# Designing a minibinder for an Arf-GAP domain

A phenylalanine in a loop, right beside a glutamate, is the landmark of this site on an Arf-GAP domain-containing protein from Bilateria. Nearby lie a leucine-rich helix and a further loop carrying a valine and two glutamates. The binder is a helical miniprotein of 71 residues. Every structure and every effect on binding here is computed by a predictive model, not measured.

Target sequence: MSATARRKQEEKHLKLVRELGSRPHNRQCFECEQRGPTYIDITVGSFVCTSCSGILRGLNPPHRVKSISMTTFTEQEIEFLQSHGNEALLQLSRVEEGLQAEAIQPVFTM

Starting binder: QKITIRREDVLSGKNKKRFEKIMKEKGLPFNSLFLAFVFGEKSTEEFLKMSKSERIDIFIRFLEIIQEELQ

Computed backbone of the complex, before any changes:
Amino acid sequence: MSATARRKQEEKHLKLVRELGSRPHNRQCFECEQRGPTYIDITVGSFVCTSCSGILRGLNPPHRVKSISMTTFTEQEIEFLQSHGNEALLQLSRVEEGLQAEAIQPVFTM
Amino acid sequence: QKITIRREDVLSGKNKKRFEKIMKEKGLPFNSLFLAFVFGEKSTEEFLKMSKSERIDIFIRFLEIIQEELQ
């Protein structure tokens, strides 16, 4: 892949990540609900604030986190984020309410 | 203080609410830890195919681990 083609693909991926971050629920930190997340927890596919990203990086085992604006994402990471995100993850975490497959599947396949 | 973990208290949401509160006070990311625990054992597709009862069993295992680490 040429250097020009690689840069264009990286720009496409950054644009996709920013579009994903603009969706409802992804505009607040998954953990603390502070608006304007700046990081992504790649381990689970959530959007988080800077403070929570630091906590996640410090876990044992640590979560993988990436800055929305300062890193590049692989095609696989983009696909993972498209099928996860804060809304879907909140539904998965609510084990006492049961899963509504219809709501979760459409969100995951966006 | 040790929290008694009972399936009925998980099903009602009482155990989750209590653990979430304690972990929030300690600055620990409850839901991210749970989801990483799940994804370390199962794919998202596998988890979605489980019955509610099976997912509750996984959640109870997670709470037991968390309580031990909080001791």

Each variant is built on the running best and compared with it. Changes always refer to the binder, and target residues are marked as such.

## 1. L33F

Problem: What does L33F, an aromatic replacement in helix 3, do?

Solution: Computed binding goes down sharply. L33 rests against target L59, whereas F33 finds no lasting partner and the binder docks differently. The rigid ring may fit poorly where the leucine sits.

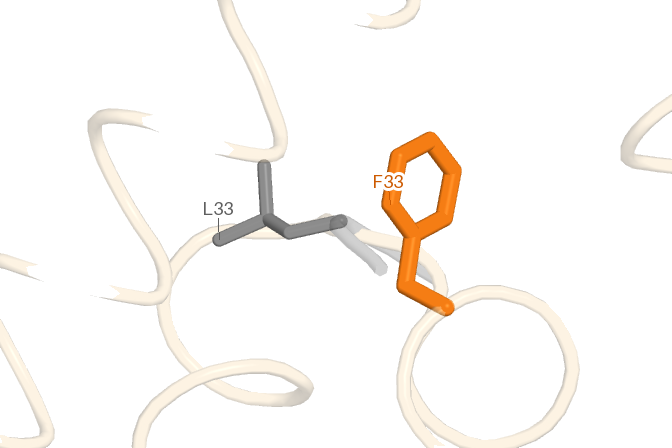
L33F, with the old binder laid onto the new pose, the old side chain gray and the new one orange; target residues, blue in the close-ups, are too distant to be drawn here. Each close-up shows one of several predicted models, with close polar atoms joined by dashes; some don't hold up in repeat predictions, and the text doesn't count them.

## 2. N31K

Problem: How does N31K, early in helix 3, fare?

Solution: It outperforms the start in silico and becomes the running best. N31 only packs against target F30. K31 keeps that contact, hydrogen-bonds to the same residue's backbone and reaches target E31 and L90. Lysine's long hydrocarbon stem and polar tip seem to suit this mixed surface.

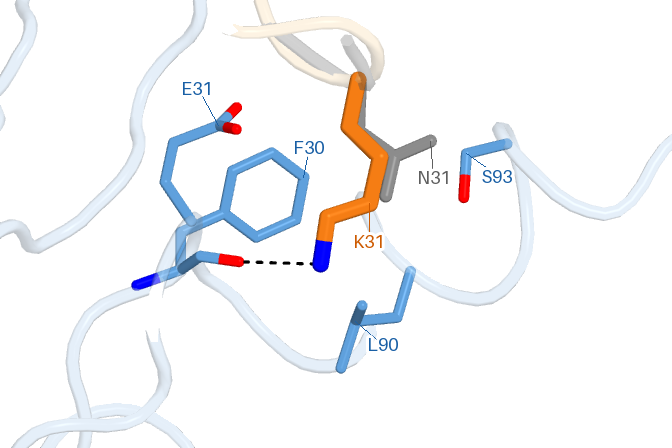
N31K with target F30, E31, L90 and S93.

## 3. P29D + S32H + L33F + F34I

Problem: What follows from P29D + S32H + L33F + F34I, in helix 3 and the loop before it?

Solution: A large predicted loss. The binder adopts another pose, and all four positions let go of the target. Gone are P29's packing on target E31, I55, L56 and L59, S32's hydrogen bonds to target E31, and the contacts of L33 and F34. L33F is damaging alone, so the other three cannot be judged.

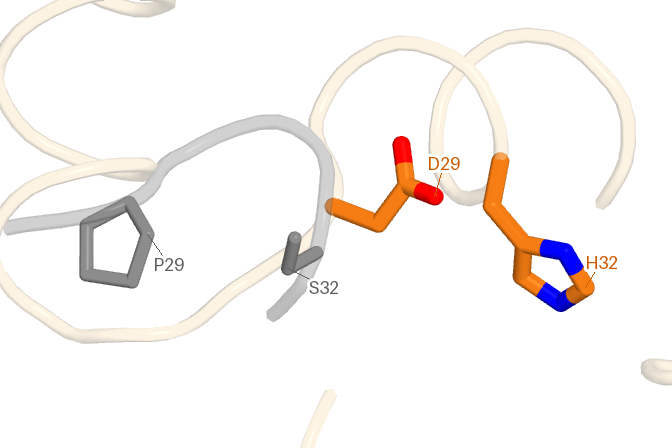
P29D and S32H, with the old binder laid onto the new pose and no target residue near enough to draw.

## 4. K52R

Problem: Does K52R, which keeps a positive charge in helix 5, matter?

Solution: Predicted binding is essentially unchanged, and K52 stays. Arginine preserves the hydrogen bond to the backbone of target E96, though not the packing against that residue. Either basic side chain appears adequate.

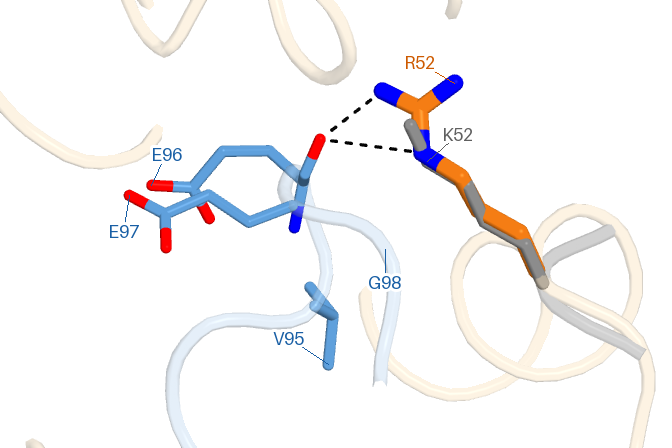
K52R with target V95, E96, E97 and G98.

## 5. A36M + F39A + R55F

Problem: What happens with A36M + F39A + R55F, across helices 3 and 5?

Solution: Predicted binding is greatly reduced. M36 presses on target T43, V44 and H63, which alanine only grazes. A39 gives up the ring's contacts, while F55 adds target V95 to its contact with target L99. The pose shifts, and binder T44 and K52 lose hydrogen bonds, although K31 gains a salt bridge. Crowding at position 36 is one possible cause.

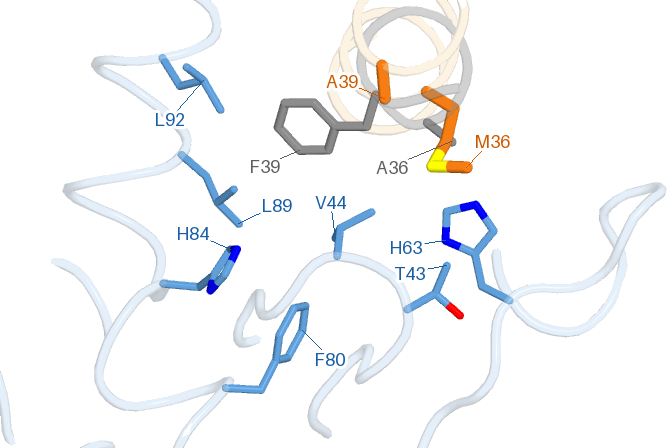
F39A and A36M with target T43, V44, H63, F80, H84, L89 and L92.

## 6. L11K + K31N + K42I + T44P

Problem: How does the scattered set L11K + K31N + K42I + T44P perform?

Solution: It underperforms badly in silico. K31N undoes the earlier gain, leaving only packing on target F30, and proline in helix 4 cannot make T44's hydrogen bond to target H84. Binder K52 also loses target E96. K11 gains a backbone hydrogen bond with target E97, while position 42 has no steady contact either way. The lost interactions probably outweigh the new one.

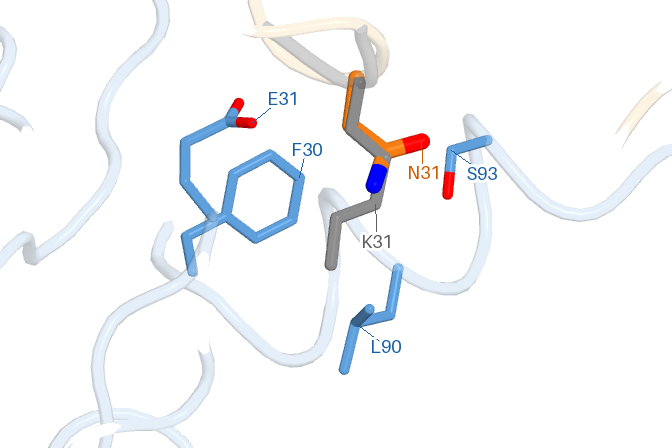
K31N with target F30, E31, L90 and S93.

## 7. L11F

Problem: What is the effect of L11F in helix 1?

Solution: Computed binding holds level, and the change is not kept. Both side chains merely brush target E96, so the ring apparently has little to work with.

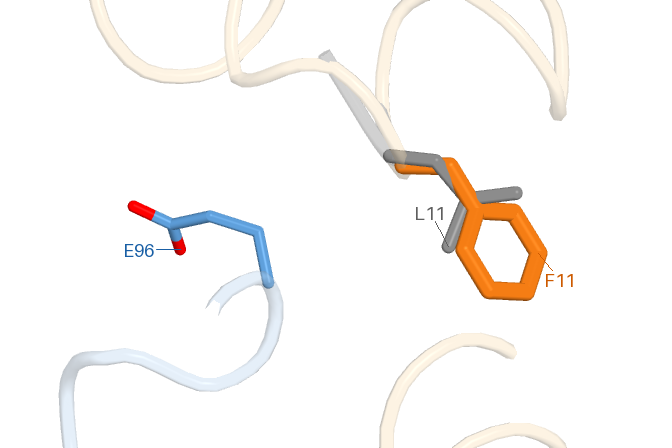
L11F with target E96.

## 8. K16L + P29S + A36V

Problem: What comes of K16L + P29S + A36V, spanning helices 2 and 3?

Solution: The predicted loss is large. The model cannot place this binder with confidence, so its new contacts are unknown. Leucine cannot reproduce K16's hydrogen bond to the backbone of target S93 or its salt bridge with target E96, and valine adds bulk near target H63. Either could matter, as could the serine.

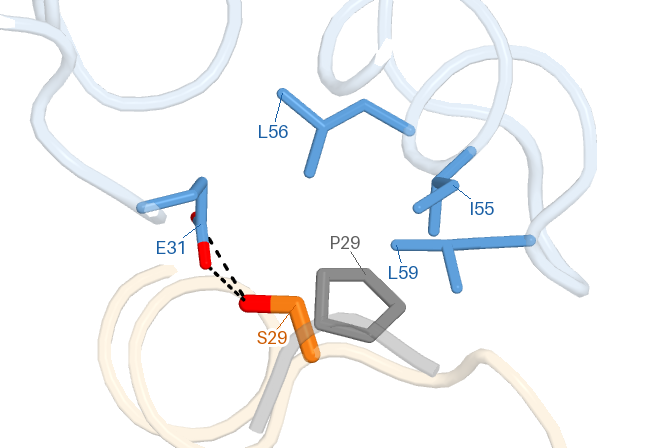
P29S with target E31, I55, L56 and L59.

## 9. L28W

Problem: What does L28W do in the loop before helix 3?

Solution: Predicted binding stays about the same, so L28 remains. Neither residue makes lasting contact with the target, which probably explains why the extra bulk goes unnoticed.

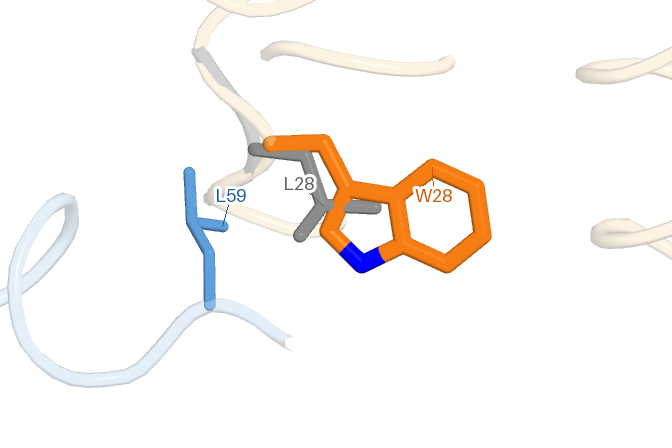
L28W with target L59.

## 10. F39G

Problem: How does F39G, which removes a side chain from helix 3, fare?

Solution: It roughly ties in silico and is not carried forward. Glycine surrenders packing on target V44, H84, L89 and L92, and binder K31 slips off target L90. The contacts do not explain the tie. It does suggest that losing this ring is not, by itself, what hurts variant 5.

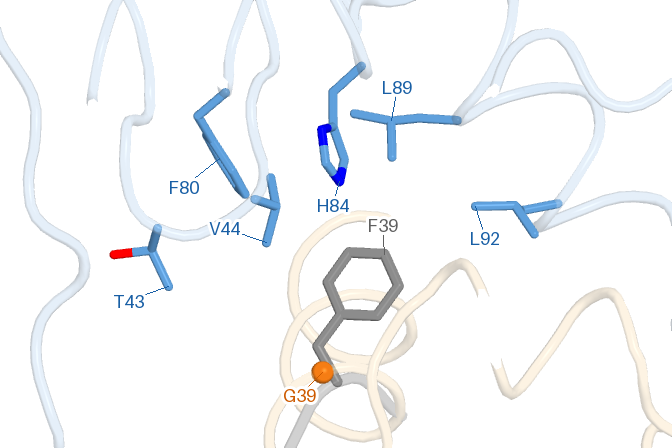
F39G with target T43, V44, F80, H84, L89 and L92.

## 11. L33W + A36L + F39L + R55Y

Problem: What results from L33W + A36L + F39L + R55Y, in helices 3 and 5?

Solution: Computed binding goes down steeply, and no reliable pose emerges. The variant again puts a ring at position 33, which faces target L59, and a larger hydrophobic residue at 36. Both echo earlier losses, but neither is isolated here.

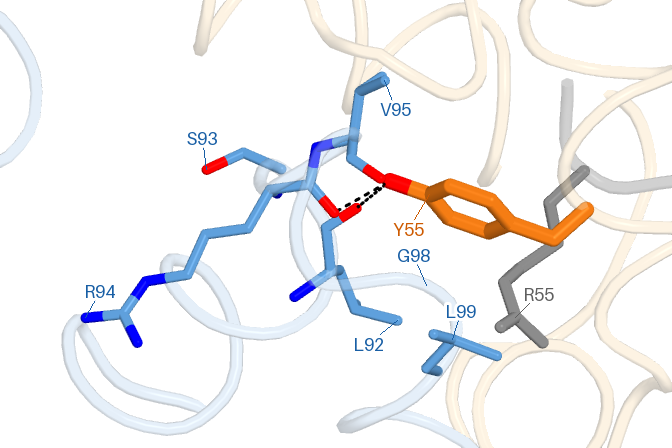
R55Y with target L92, S93, R94, V95, G98 and L99.

## 12. K31W

Problem: How does K31W compare with the running best?

Solution: It underperforms by a wide margin in silico. Tryptophan packs on target F30 and S93, but gives up the hydrogen bond to the target F30 backbone and the contacts with target E31 and L90. Binder K16 also loses its bond to target S93. A broad ring seems a poor substitute for a flexible, charged chain.

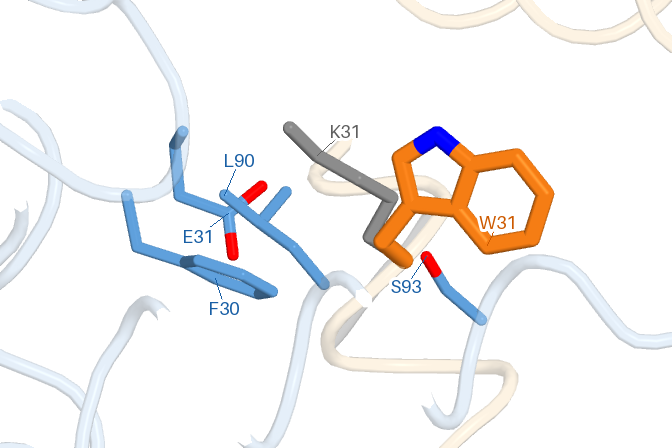
K31W with target F30, E31, L90 and S93.

## 13. S32A

Problem: What does S32A, the removal of one hydroxyl from helix 3, do?

Solution: Predicted binding is reduced. S32 hydrogen-bonds to target E31 through both side chain and backbone. Alanine keeps neither bond and only skims its surroundings, including target F30, D41 and L56. The hydroxyl likely helps seat the start of the helix.

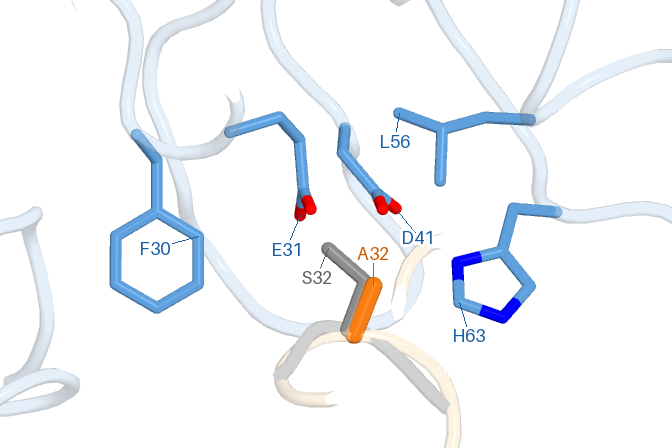
S32A with target F30, E31, D41, L56 and H63.

## 14. L11A + K31R + R55E

Problem: What happens under L11A + K31R + R55E, in helices 1, 3 and 5?

Solution: A large predicted loss. R31 keeps most of lysine's contacts and adds a salt bridge with target E33, while A11 remains marginal. E55 leaves target L99, and binder K16 and K52 both lose target E96. A negative charge near the target's acidic loop is a plausible cause, though it is not tested alone.

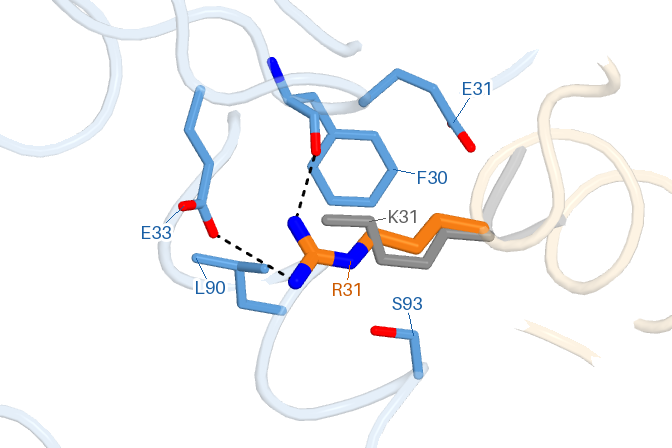
K31R with target F30, E31, E33, L90 and S93.

## 15. L33M + T44L + F59M

Problem: How does L33M + T44L + F59M, across helices 3 to 5, perform?

Solution: Computed binding goes up, giving a new running best. L44 trades a hydrogen bond to target H84 for packing on target H84 and L92. M33 keeps target L59, M59 keeps target V95, and binder R55 now reaches that valine too. Flexible nonpolar chains may fit these patches better, but the three changes share the credit.

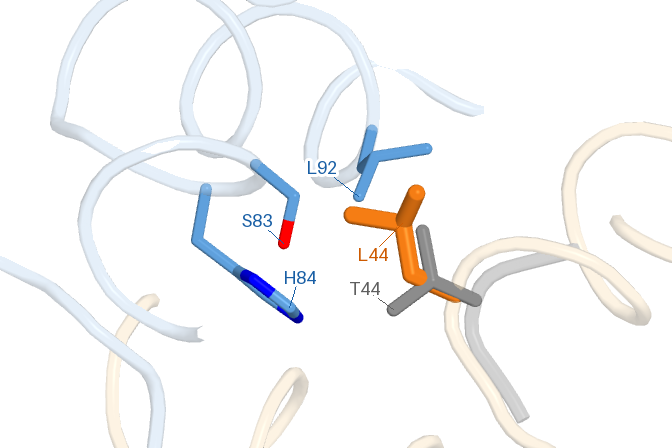
T44L with target S83, H84 and L92.

## 16. K31L + L35Y + I56L + M59F

Problem: What do K31L + L35Y + I56L + M59F do to helices 3 and 5?

Solution: Predicted binding goes down. Y35 adds hydrogen bonds to the backbone of target L89 and S93, but L31 retains only target F30. The pose shifts, and binder positions 34, 56 and 59 all lose target V95. The new bonds apparently fail to cover these costs.

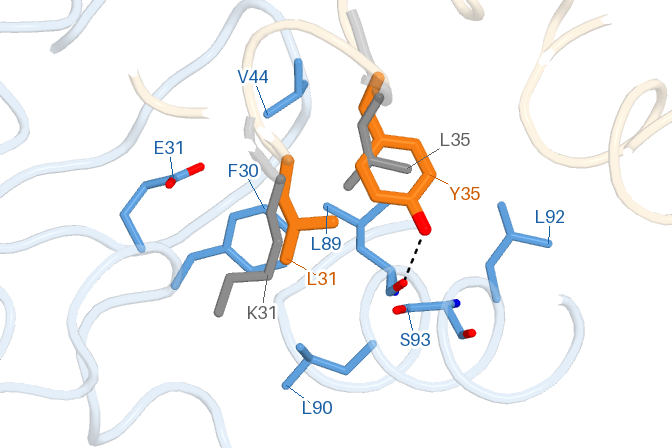
L35Y and K31L with target F30, E31, V44, L89, L90, L92 and S93.

## 17. L11A + L35A + A36S + F47A

Problem: What is the effect of L11A + L35A + A36S + F47A, in helices 1, 3 and 4?

Solution: A predicted gain, and all four changes enter the running best. S36 hydrogen-bonds to target H63. A35 keeps only target V44 from leucine's wider patch, A47 just grazes target L92, and A11 stays peripheral. Binder K31 gains a salt bridge with target E33, F34 moves from target V95 to L92, and K52 from target E96 to E97. Smaller side chains may let the binder settle, though no single change can claim the gain.

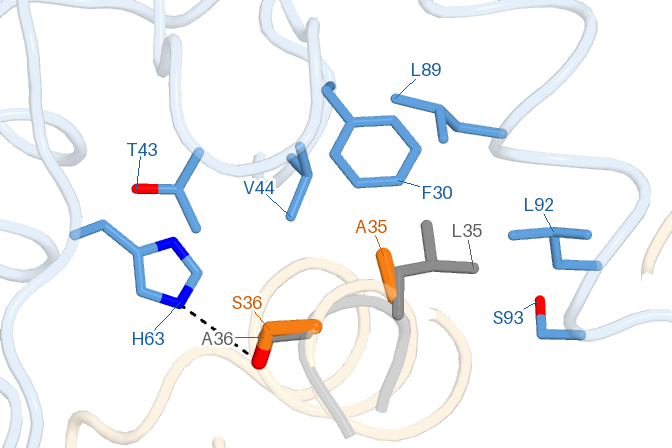
L35A and A36S with target F30, T43, V44, H63, L89, L92 and S93.

## 18. A11N + P29L + A35E + L48I

Problem: How does A11N + P29L + A35E + L48I, spread from helix 1 to helix 4, fare?

Solution: Predicted binding is much reduced. E35 brings a charge against nonpolar target F30, L89 and L92, which is probably costly. L29 loses target L59, I48 picks up target I104, and N11 changes little. The pose shifts, taking binder F34 and L44 off target L92.

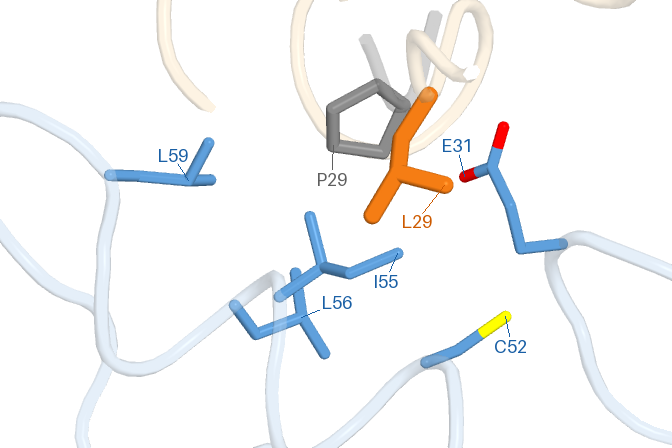
P29L with target E31, C52, I55, L56 and L59.

## 19. P29G

Problem: What does P29G do just ahead of helix 3?

Solution: Computed binding is about unchanged, and proline stays. Glycine only brushes target E31, I55 and L59, but binder S32 now packs on target L56, perhaps compensating.

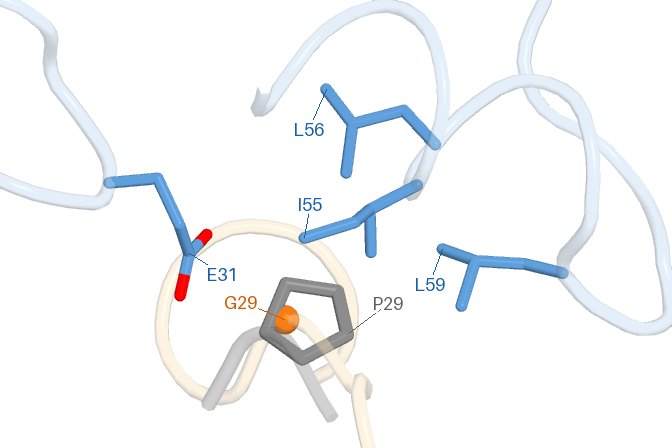
P29G with target E31, I55, L56 and L59.

## The resulting design

The overall best is variant 17, which carries L11A + N31K + L33M + L35A + A36S + T44L + F47A + F59M. It far outperforms the start in silico, and its predicted interface is confident.

Final binder: QKITIRREDVASGKNKKRFEKIMKEKGLPFKSMFASFVFGEKSLEEALKMSKSERIDIMIRFLEIIQEELQ

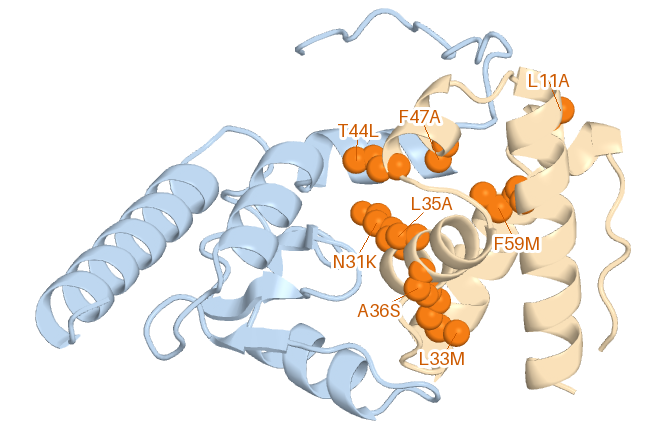
The final complex, with the target pale blue, the binder pale orange and side chains that differ from the start as orange spheres.

## What this target wants

The predictions favor a binder whose helix 3 grips the loop holding target F30 and E31. Single changes give the firmest evidence: lysine at 31 to pack and hydrogen-bond there, serine at 32 to bond with target E31, and leucine over phenylalanine at 33 against target L59.

Combined changes, less decisively, favor methionine at 33, alanine at 35, serine at 36 beside target H63, leucine at 44 against target H84 and L92, alanine at 47, and methionine at 59 on target V95. Basic residues at 16 and 52 complement target E96 and E97. Positions 11 and 28 look permissive, and 29 and 39 each tolerate glycine despite their packing.

The predictions disfavor tryptophan at 31, rings at 33 and loss of the hydroxyl at 32. Larger hydrophobic residues at 36 and glutamate at 35 or 55 also look risky, though they appear only alongside other changes.